The binder covers a surface of the Mini-circle protein from Actinomycetes where helices and loops present aromatic side chains, exposed backbone and several acidic residues. It is a nanobody (VHH) of 122 residues, numbered sequentially along its chain rather than by an antibody scheme. All structures and outcomes here come from computation, and none has been measured.

Target sequence: MTSEQERAALLLALGSARRHVLDQAAGMDEAQLRAVVAPSGWSTLGLLRHLTLSDERYWFEVVVAGGPLDFWPEGPNGDWVVADDEDPDAVLTAYRHAIATSDRILAGVDLDAPPRRPEPGWADSGAFPTVRSVVLHVIVETSTHAGQLDLVREVLDGHQHLVL

Starting nanobody: QVQLVESGGGVVQAGGSLRLSCAASGSIGWIEAMAWYRQAPGNVRRLVAAIRSAPTTPNYEDSVRGRFTISRDNAENTVSLQMNSLKPEDTAIYYCNVQYKDGFFILRGESWGQGTQVTVSS

Predicted starting complex, target first:
């Protein structure tokens, strides 16, 4: 596999995971988007915010591209919190916008380069030494959350994500 | 498997200070978060403070904000809780908690310490 083929495969996997999330969310109405079905207490809107802030914006805008971390919410698990008066469409739009920003960043990046803004919290243990390792991390996080949404949909309205 | 060793609890007068420490060891991938919880007699275990690895951001329960400081030594996988201006209502068993993953996979793990008693007398 050439470096160009590997890059295309990684970006395809990332795009597929994101599309999976968005497709599941698009099938939900507002009551479903806000519903909590697991004892761990999160909603689909909370998950979308988490993916936006913790996976897309932190890892690509801040860690890979070196941008500022000026958007982190306060409070325990604040990146999972969506207030009752926040518009669900705004949450979805923010996720799509973060995806577009990430794609622009990744289009110009060397996968073998170290991240521009490592943090001691993980870098001191040797985690995420390359942009490639960050991309792999976000693929895995997004795919795992997509699987969680599959179960949420099945609980809420019986929709099953079929694999043939 | 991750083992946690807690230290630093004890008896202190109101207005005093204590520093709790917790070291994580064993088969650790990377640590997603380290936290302190507390359980007062007759109550459920509640979060006191947490520090994430990515981003490295501390979070505090409202009643301890400004008095307690969570910090992490990443080279030693140690989390500390500096507790200042202690009040009798801070009396509780304090538990260390670690959430971790293996490197490239989402195999989440969680470990708890055995707890250390903090008693604040008037």
């Amino acid at each position: 596999m050439t470096s160009e083929q590997e890059r295309a495969a990684l970006l395809l996997a990332l795009g597929s995971a994101r599309r999976h999330v968005l497709d599941q969310a698009a099938g939900m109405d507002e009551a479903q988007l806000r519903a909590v079905v697991a004892p761990s207490g999160w909603s689909t809107l909370g998950l979308l915010r988490h993916l936006t802030l913790s996976d897309e914006r932190y890892w690509f805008e801040v860690v890979v591209a070196g941008g500022p971390l000026d958007f982190w919410p306060e409070g325990p698990n604040g990146d999972w919190v969506v207030a009752d008066d926040e518009d669900p469409d705004a949450v979805l739009t923010a996720y799509r916008h973060a995806i577009a920003t990430s794609d622009r960043i990744l289009a110009g990046v060397d996968l073998d380069a170290p991240p521009r803004r490592p943090e001691p919290g993980w870098a001191d243990s040797g985690a995420f030494p390359t942009v490639r390792s960050v991309v792999l991390h976000v693929i895995v996080e997004t795919s795992t959350h997509a699987g969680q949404l599959d179960l949420v949909r099945e609980v809420l309205d019986g929709h099953q994500h079929l694999v043939l | 498997q991750v083992q946690l060793v807690e230290s630093g609890g004890g008896v202190v007068q109101a207005g005093g200070s204590l520093r709790l420490s917790c070291a994580a060891s064993g088969s650790i991938g990377w640590i997603e978060a380290m936290a302190w919880y507390r359980q007062a007699p007759g109550n459920v275990r509640r979060l006191v403070a947490a520090i994430r690895s990515a981003p490295t951001t501390p979070n505090y329960e409202d009643s301890v904000r400004g008095r307690f400081t969570i910090s992490r030594d990443n080279a030693e996988n140690t989390v500390s809780l500096q507790m200042n201006s202690l009040k009798p209502e801070d009396t509780a068993i304090y538990y260390c908690n670690v959430q971790y993953k293996d490197g490239f996979f989402i195999l989440r793990g969680e470990s708890w310490g055995q707890g250390t008693q903090v008693t604040v007398s008037s």

Each design is compared with the reference, the best design so far, which is initially the starting nanobody.

## Design 1: A54L and P55F

With A54L and P55F, the nanobody is predicted to bind more weakly. In the reference, these CDR2 residues lie against aromatic parts of the target: Ala54 against Tyr58 and Trp59, and Pro55 against Tyr58, Leu69 and Trp72. The variant has no reliable pose, so crowding by the larger side chains is only a possibility.

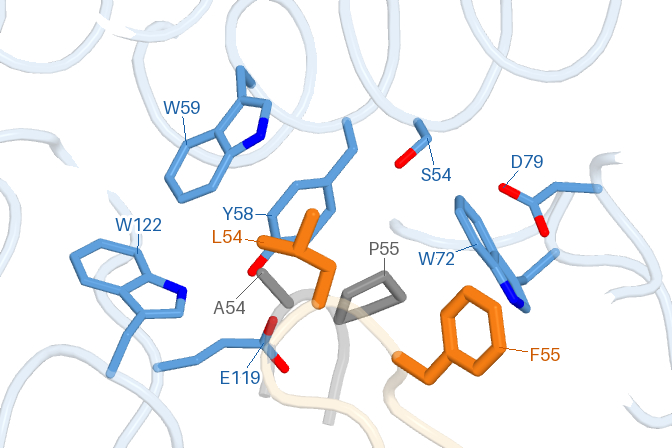
A54L and P55F overlaid on the reference pose near target Tyr58, Trp59 and Trp72, with old side chains gray, new ones orange and target residues blue. Each close-up shows one of several predicted models, with close polar atoms joined by dashes; the text follows the consensus of the predictions, so the two can differ.

## Design 2: P55R and R108G

Together, P55R and R108G are predicted to be very harmful. The first puts a charge at the hydrophobic Pro55 contact, and the second removes a CDR3 salt bridge to target Glu141. Either could matter, and the binder's placement becomes uncertain.

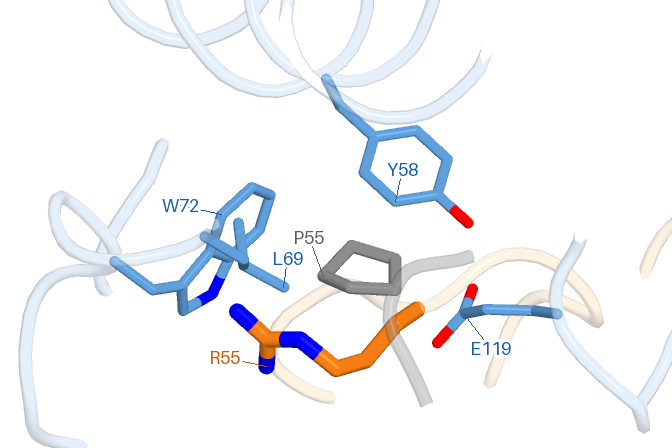
P55R beside target Tyr58, Leu69 and Trp72.

## Design 3: P55A

P55A alone is predicted to weaken binding. Alanine offers target Tyr58, Leu69 and Trp72 less surface than the proline ring does, and it leaves the backbone freer. No pose is dependable, but since this side chain is smaller, crowding is an unlikely explanation.

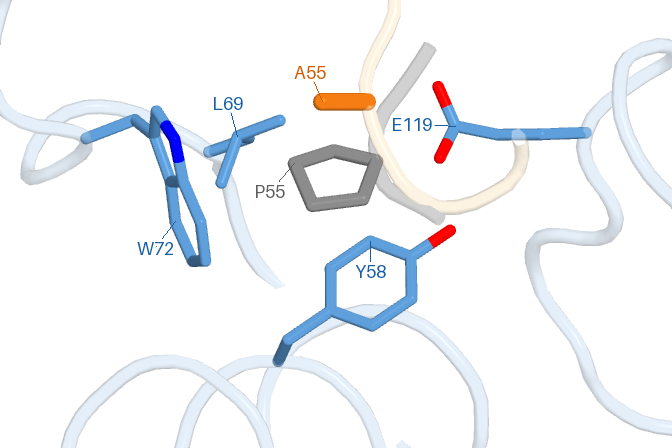
P55A overlaid on the reference pose near target Tyr58, Leu69 and Trp72.

## Design 4: P55W and I106Q

The design carrying P55W and I106Q is predicted to bind more weakly. A bulky indole replaces the compact proline, while a polar amide replaces the CDR3 isoleucine that rests on target Val140. The binder cannot be placed with confidence, and the two effects cannot be separated.

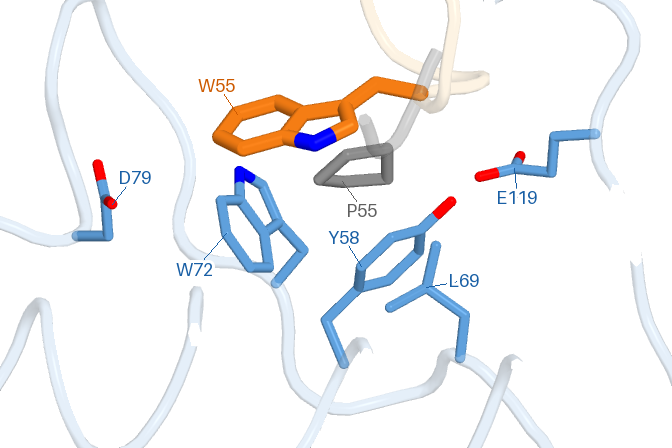
P55W overlaid on the reference pose near target Tyr58, Leu69 and Trp72.

## Design 5: A33S and R52K

A33S with R52K is predicted to bind more tightly and becomes the reference. In CDR2, Lys52 keeps the salt bridge that arginine makes to target Asp79, so the charges remain complementary. CDR1 position 33 has no lasting target contact as either alanine or serine. The contacts do not explain the gain.

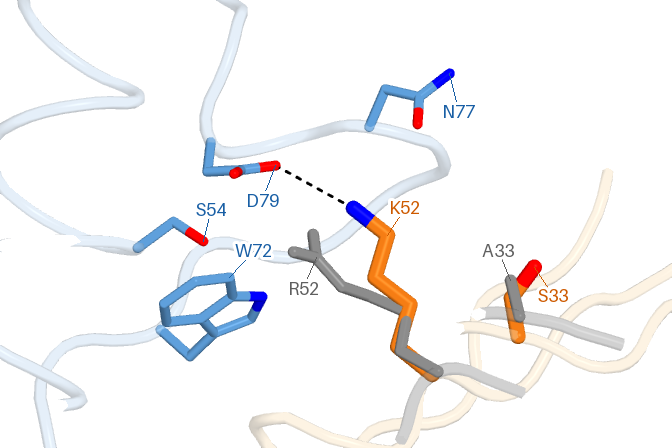
R52K and A33S, with target Trp72, Asn77 and Asp79.

## Design 6: G29Y, K52T and P55H

Combining G29Y, K52T and P55H is predicted to weaken binding sharply. Gly29 in CDR1 only grazes target Ser125, and tyrosine adds considerable bulk there. Threonine cannot form the salt bridge to target Asp79, and histidine brings a polar ring to the Pro55 site. With no trustworthy pose, the cause stays open.

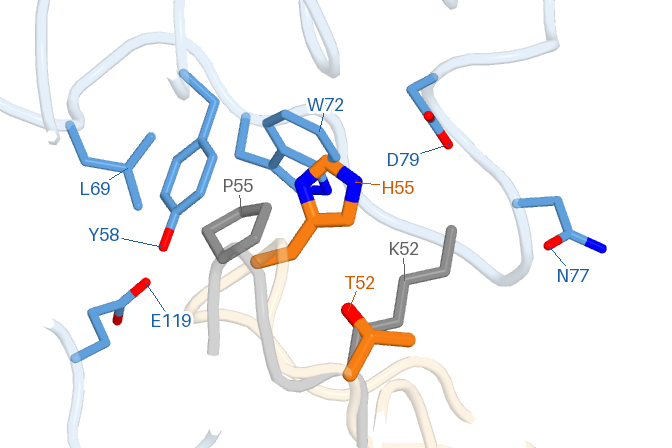
P55H and K52T overlaid on the reference pose near target Tyr58, Trp72 and Asp79.

## Design 7: L107G

L107G is predicted to be harmful. Neither leucine nor glycine at this CDR3 position touches the target consistently, so the contacts offer no explanation. Glycine may loosen the loop or remove packing within the nanobody.

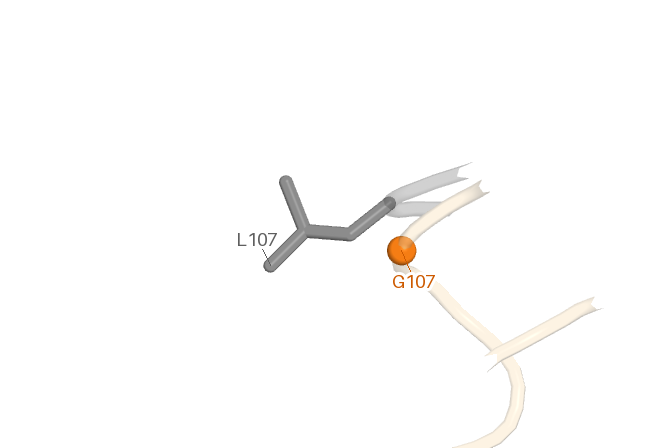
L107G, with the earlier binder overlaid on the new pose and no target residue close enough to show.

## Design 8: T56H, G103E and F105G

T56H, G103E and F105G are jointly predicted to be helpful, and all three pass into the reference. In CDR2, His56 keeps the backbone hydrogen bond to target Glu119 but lacks threonine's additional hydrogen bond to that residue. CDR3 positions 103 and 105 make no persistent target contact before or after. Nothing in these contacts accounts for the improvement or singles out one replacement.

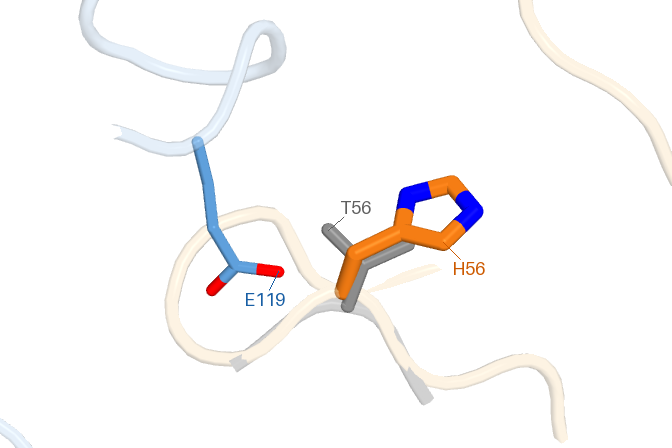
T56H beside target Glu119.

## Design 9: A54M, P55V and H56N

With A54M, P55V and H56N, predicted binding is much weaker. This stretch of CDR2 normally packs against the target's aromatic cluster and holds Glu119 through its backbone. Methionine and valine are still nonpolar, yet no convincing pose emerges, which suggests that shape matters as well as hydrophobicity.

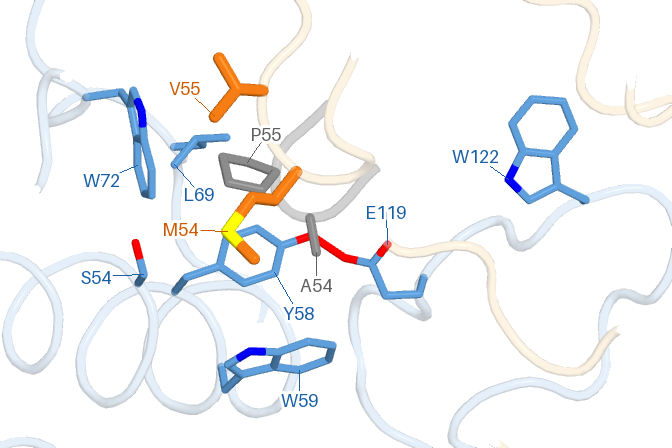
A54M and P55V among target Tyr58, Trp59, Leu69 and Trp72.

## Design 10: P55V

On its own, P55V is predicted to bind much more weakly, so it could suffice to explain the previous result. Valine is close to proline in size but does not tie the backbone into a ring. Although the pose is unresolved, the likely inference is that packing against target Tyr58, Leu69 and Trp72 depends on proline's geometry.

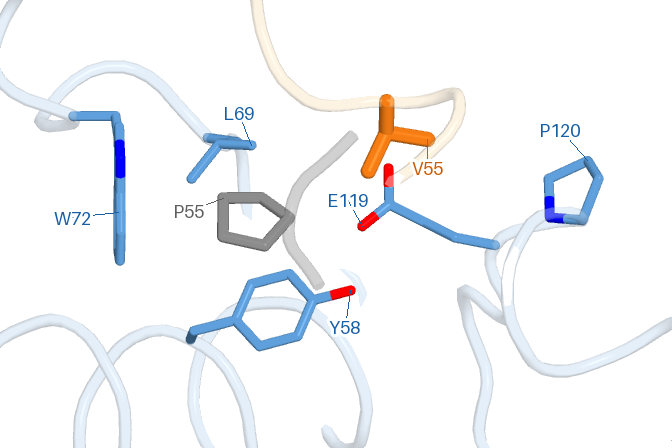
P55V overlaid on the reference pose near target Tyr58, Leu69 and Trp72.

## Design 11: P55K, N59D and K101T

The set P55K, N59D and K101T is predicted to be very harmful. Besides losing Pro55, it alters CDR2 Asn59, which packs against target Gly75 and Pro76 and hydrogen-bonds to the Gly75 backbone. Aspartate lacks the amide's donor group. In CDR3, threonine cannot maintain the Lys101 salt bridge to target Glu141. No firm pose shows which change matters most.

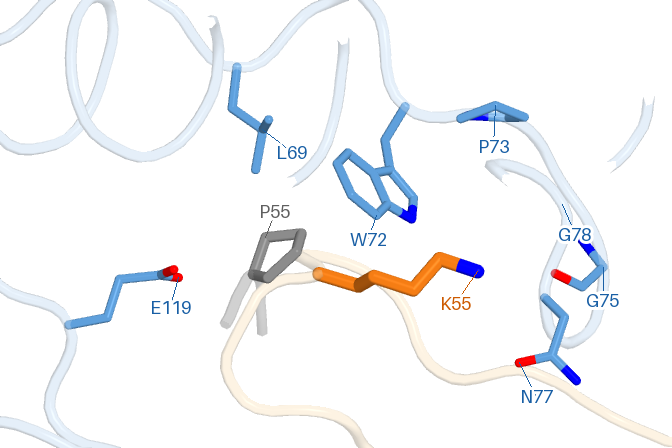
P55K overlaid on the reference pose near target Leu69, Trp72 and Glu119.

## Design 12: G29L and A54R

G29L and A54R give a design predicted to bind far more weakly. Pro55 is intact, yet the binder still lacks a reliable placement. Arginine may be too long or too charged for alanine's spot against target Tyr58 and Trp59, though leucine near target Ser125 could also be responsible.

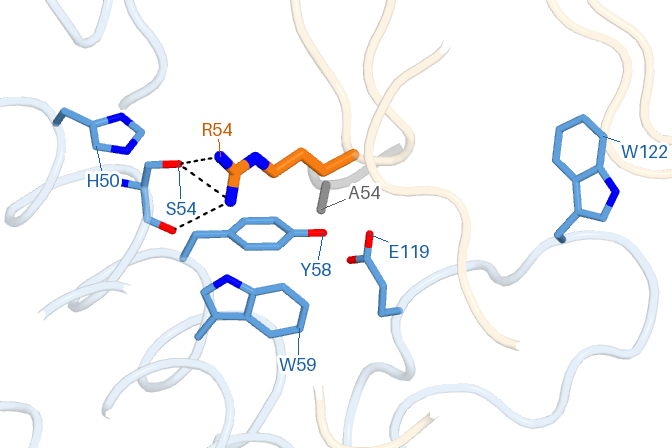
A54R beside target Tyr58, Trp59 and Trp122.

## Design 13: P55T

A large loss of predicted binding follows P55T. Threonine is branched like valine and adds a hydroxyl where proline meets target Tyr58, Leu69 and Trp72. Its contacts cannot be assigned, but the result again points to a need for the ring.

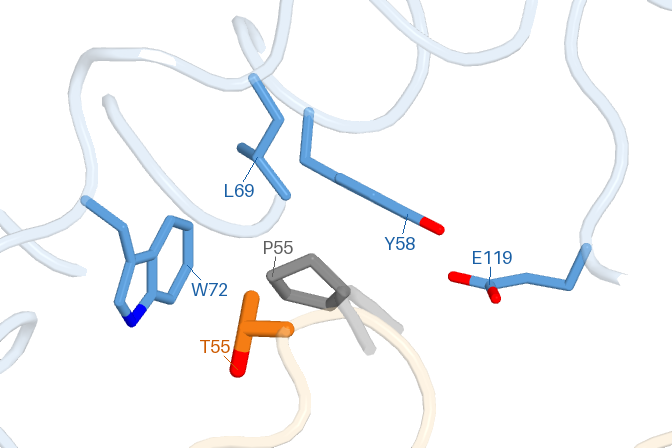
P55T beside target Tyr58, Leu69 and Trp72.

## Design 14: G29N, P55M and K101N

With G29N, P55M and K101N, the nanobody is predicted to bind much more weakly. Flexible methionine replaces the rigid proline, neutral asparagine gives up the salt bridge to target Glu141, and position 29 gains a side chain near target Ser125. The pose is uncertain, and the loss of Pro55 may be enough to account for the drop.

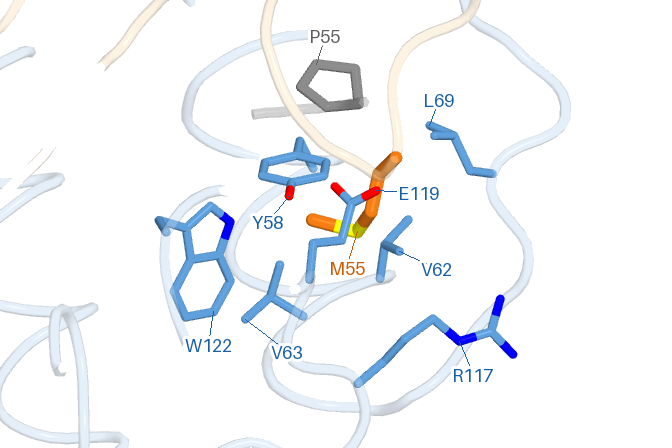
P55M overlaid on the reference pose near target Tyr58, Leu69 and Trp122.

## Design 15: P55E

P55E is predicted to be strongly harmful, and it yields no credible pose. A carboxylate is a poor match for target Tyr58, Leu69 and Trp72, and nearby target Glu119 may repel it. Since uncharged replacements also fare badly, losing proline is probably the shared cause.

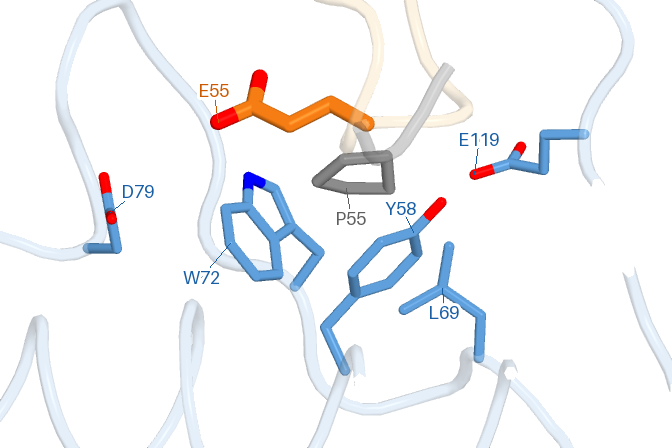
P55E overlaid on the reference pose near target Tyr58, Trp72 and Glu119.

## Design 16: P58I

With P58I, the nanobody is predicted to bind much more tightly, and this design becomes the reference. CDR2 position 58 has no steady target contact as either residue, but contacts shift elsewhere. Binder Lys52 trades its salt bridge with target Asp79 for a hydrogen bond to Asn77, and framework Asn74 gains a hydrogen bond to target Asp124. Removing this proline may let the loop settle into a better fit.

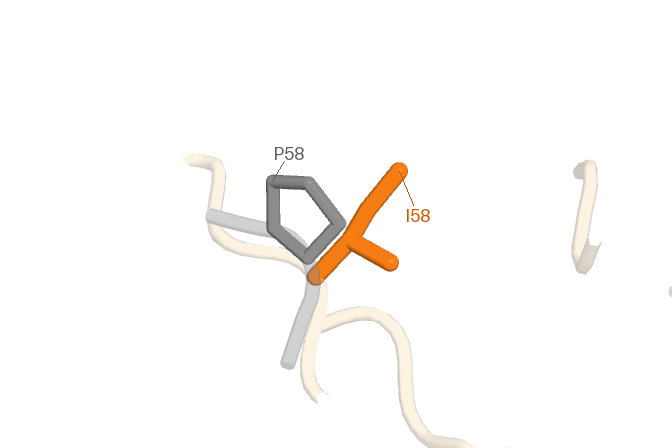
P58I, with no target residue close enough to show.

## Design 17: H56T

Restoring threonine with H56T is predicted to weaken binding. Thr56 keeps the backbone hydrogen bond to target Glu119 and regains its additional one, but binder Asn74 loses its bond to target Asp124. Histidine is therefore preferred in this background, perhaps because it helps seat the rest of the binder.

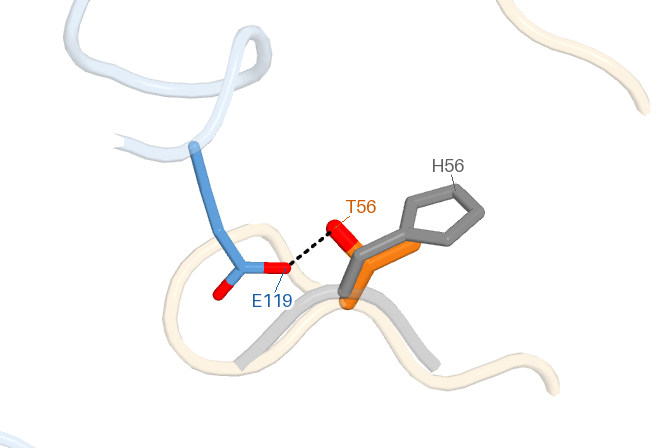
H56T beside target Glu119.

## The resulting design

Design 16 is the best overall, carrying A33S, R52K, T56H, P58I, G103E and F105G. It is predicted to bind much more tightly than the starting nanobody, and its interface is modelled with confidence.

Final nanobody: QVQLVESGGGVVQAGGSLRLSCAASGSIGWIESMAWYRQAPGNVRRLVAAIKSAPHTINYEDSVRGRFTISRDNAENTVSLQMNSLKPEDTAIYYCNVQYKDEFGILRGESWGQGTQVTVSS

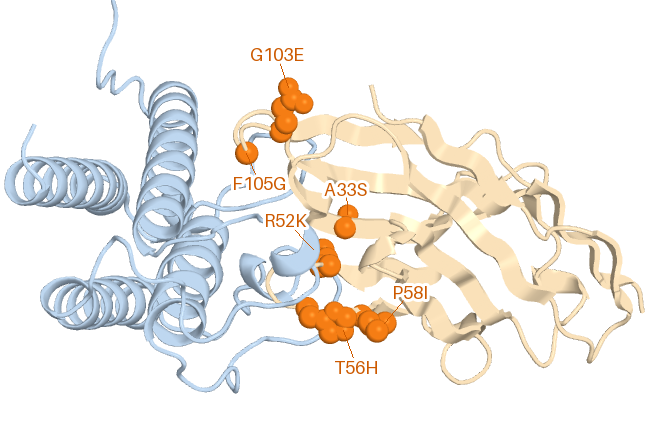
The final complex, with the target pale blue, the binder pale orange and side chains that differ from the start as orange spheres.

## What the target wants

The predictions favor a compact, nonpolar CDR2 tip, with Ala54 against target Tyr58 and Trp59, and Pro55 against Tyr58, Leu69 and Trp72. Around it, binder Ser53 packs on target Gly121 and Thr57 on Trp72. CDR1 Trp30 supplies an aromatic face for target Trp122, Ala127 and Phe128, and framework Leu47 rests on Pro76, though these contacts are not tested by replacement.

Polar groups complete the modelled interface. Binder Lys52 bonds to target Asn77 and the Pro76 backbone, Asn59 to the Gly75 backbone, and the His56 backbone to Glu119. Framework Arg72 and Asn74 reach the target's Gly121 backbone and Asp124, respectively, while Lys101 provides a positive charge for Glu141.

The predictions also favor isoleucine over proline at binder position 58, histidine over threonine at 56, and leucine over glycine at 107. They argue most consistently against replacing Pro55, whether with a small, bulky, polar or charged residue. Enlarging Gly29 or Ala54 and neutralizing Lys101 also look unfavorable, but appear only alongside other replacements.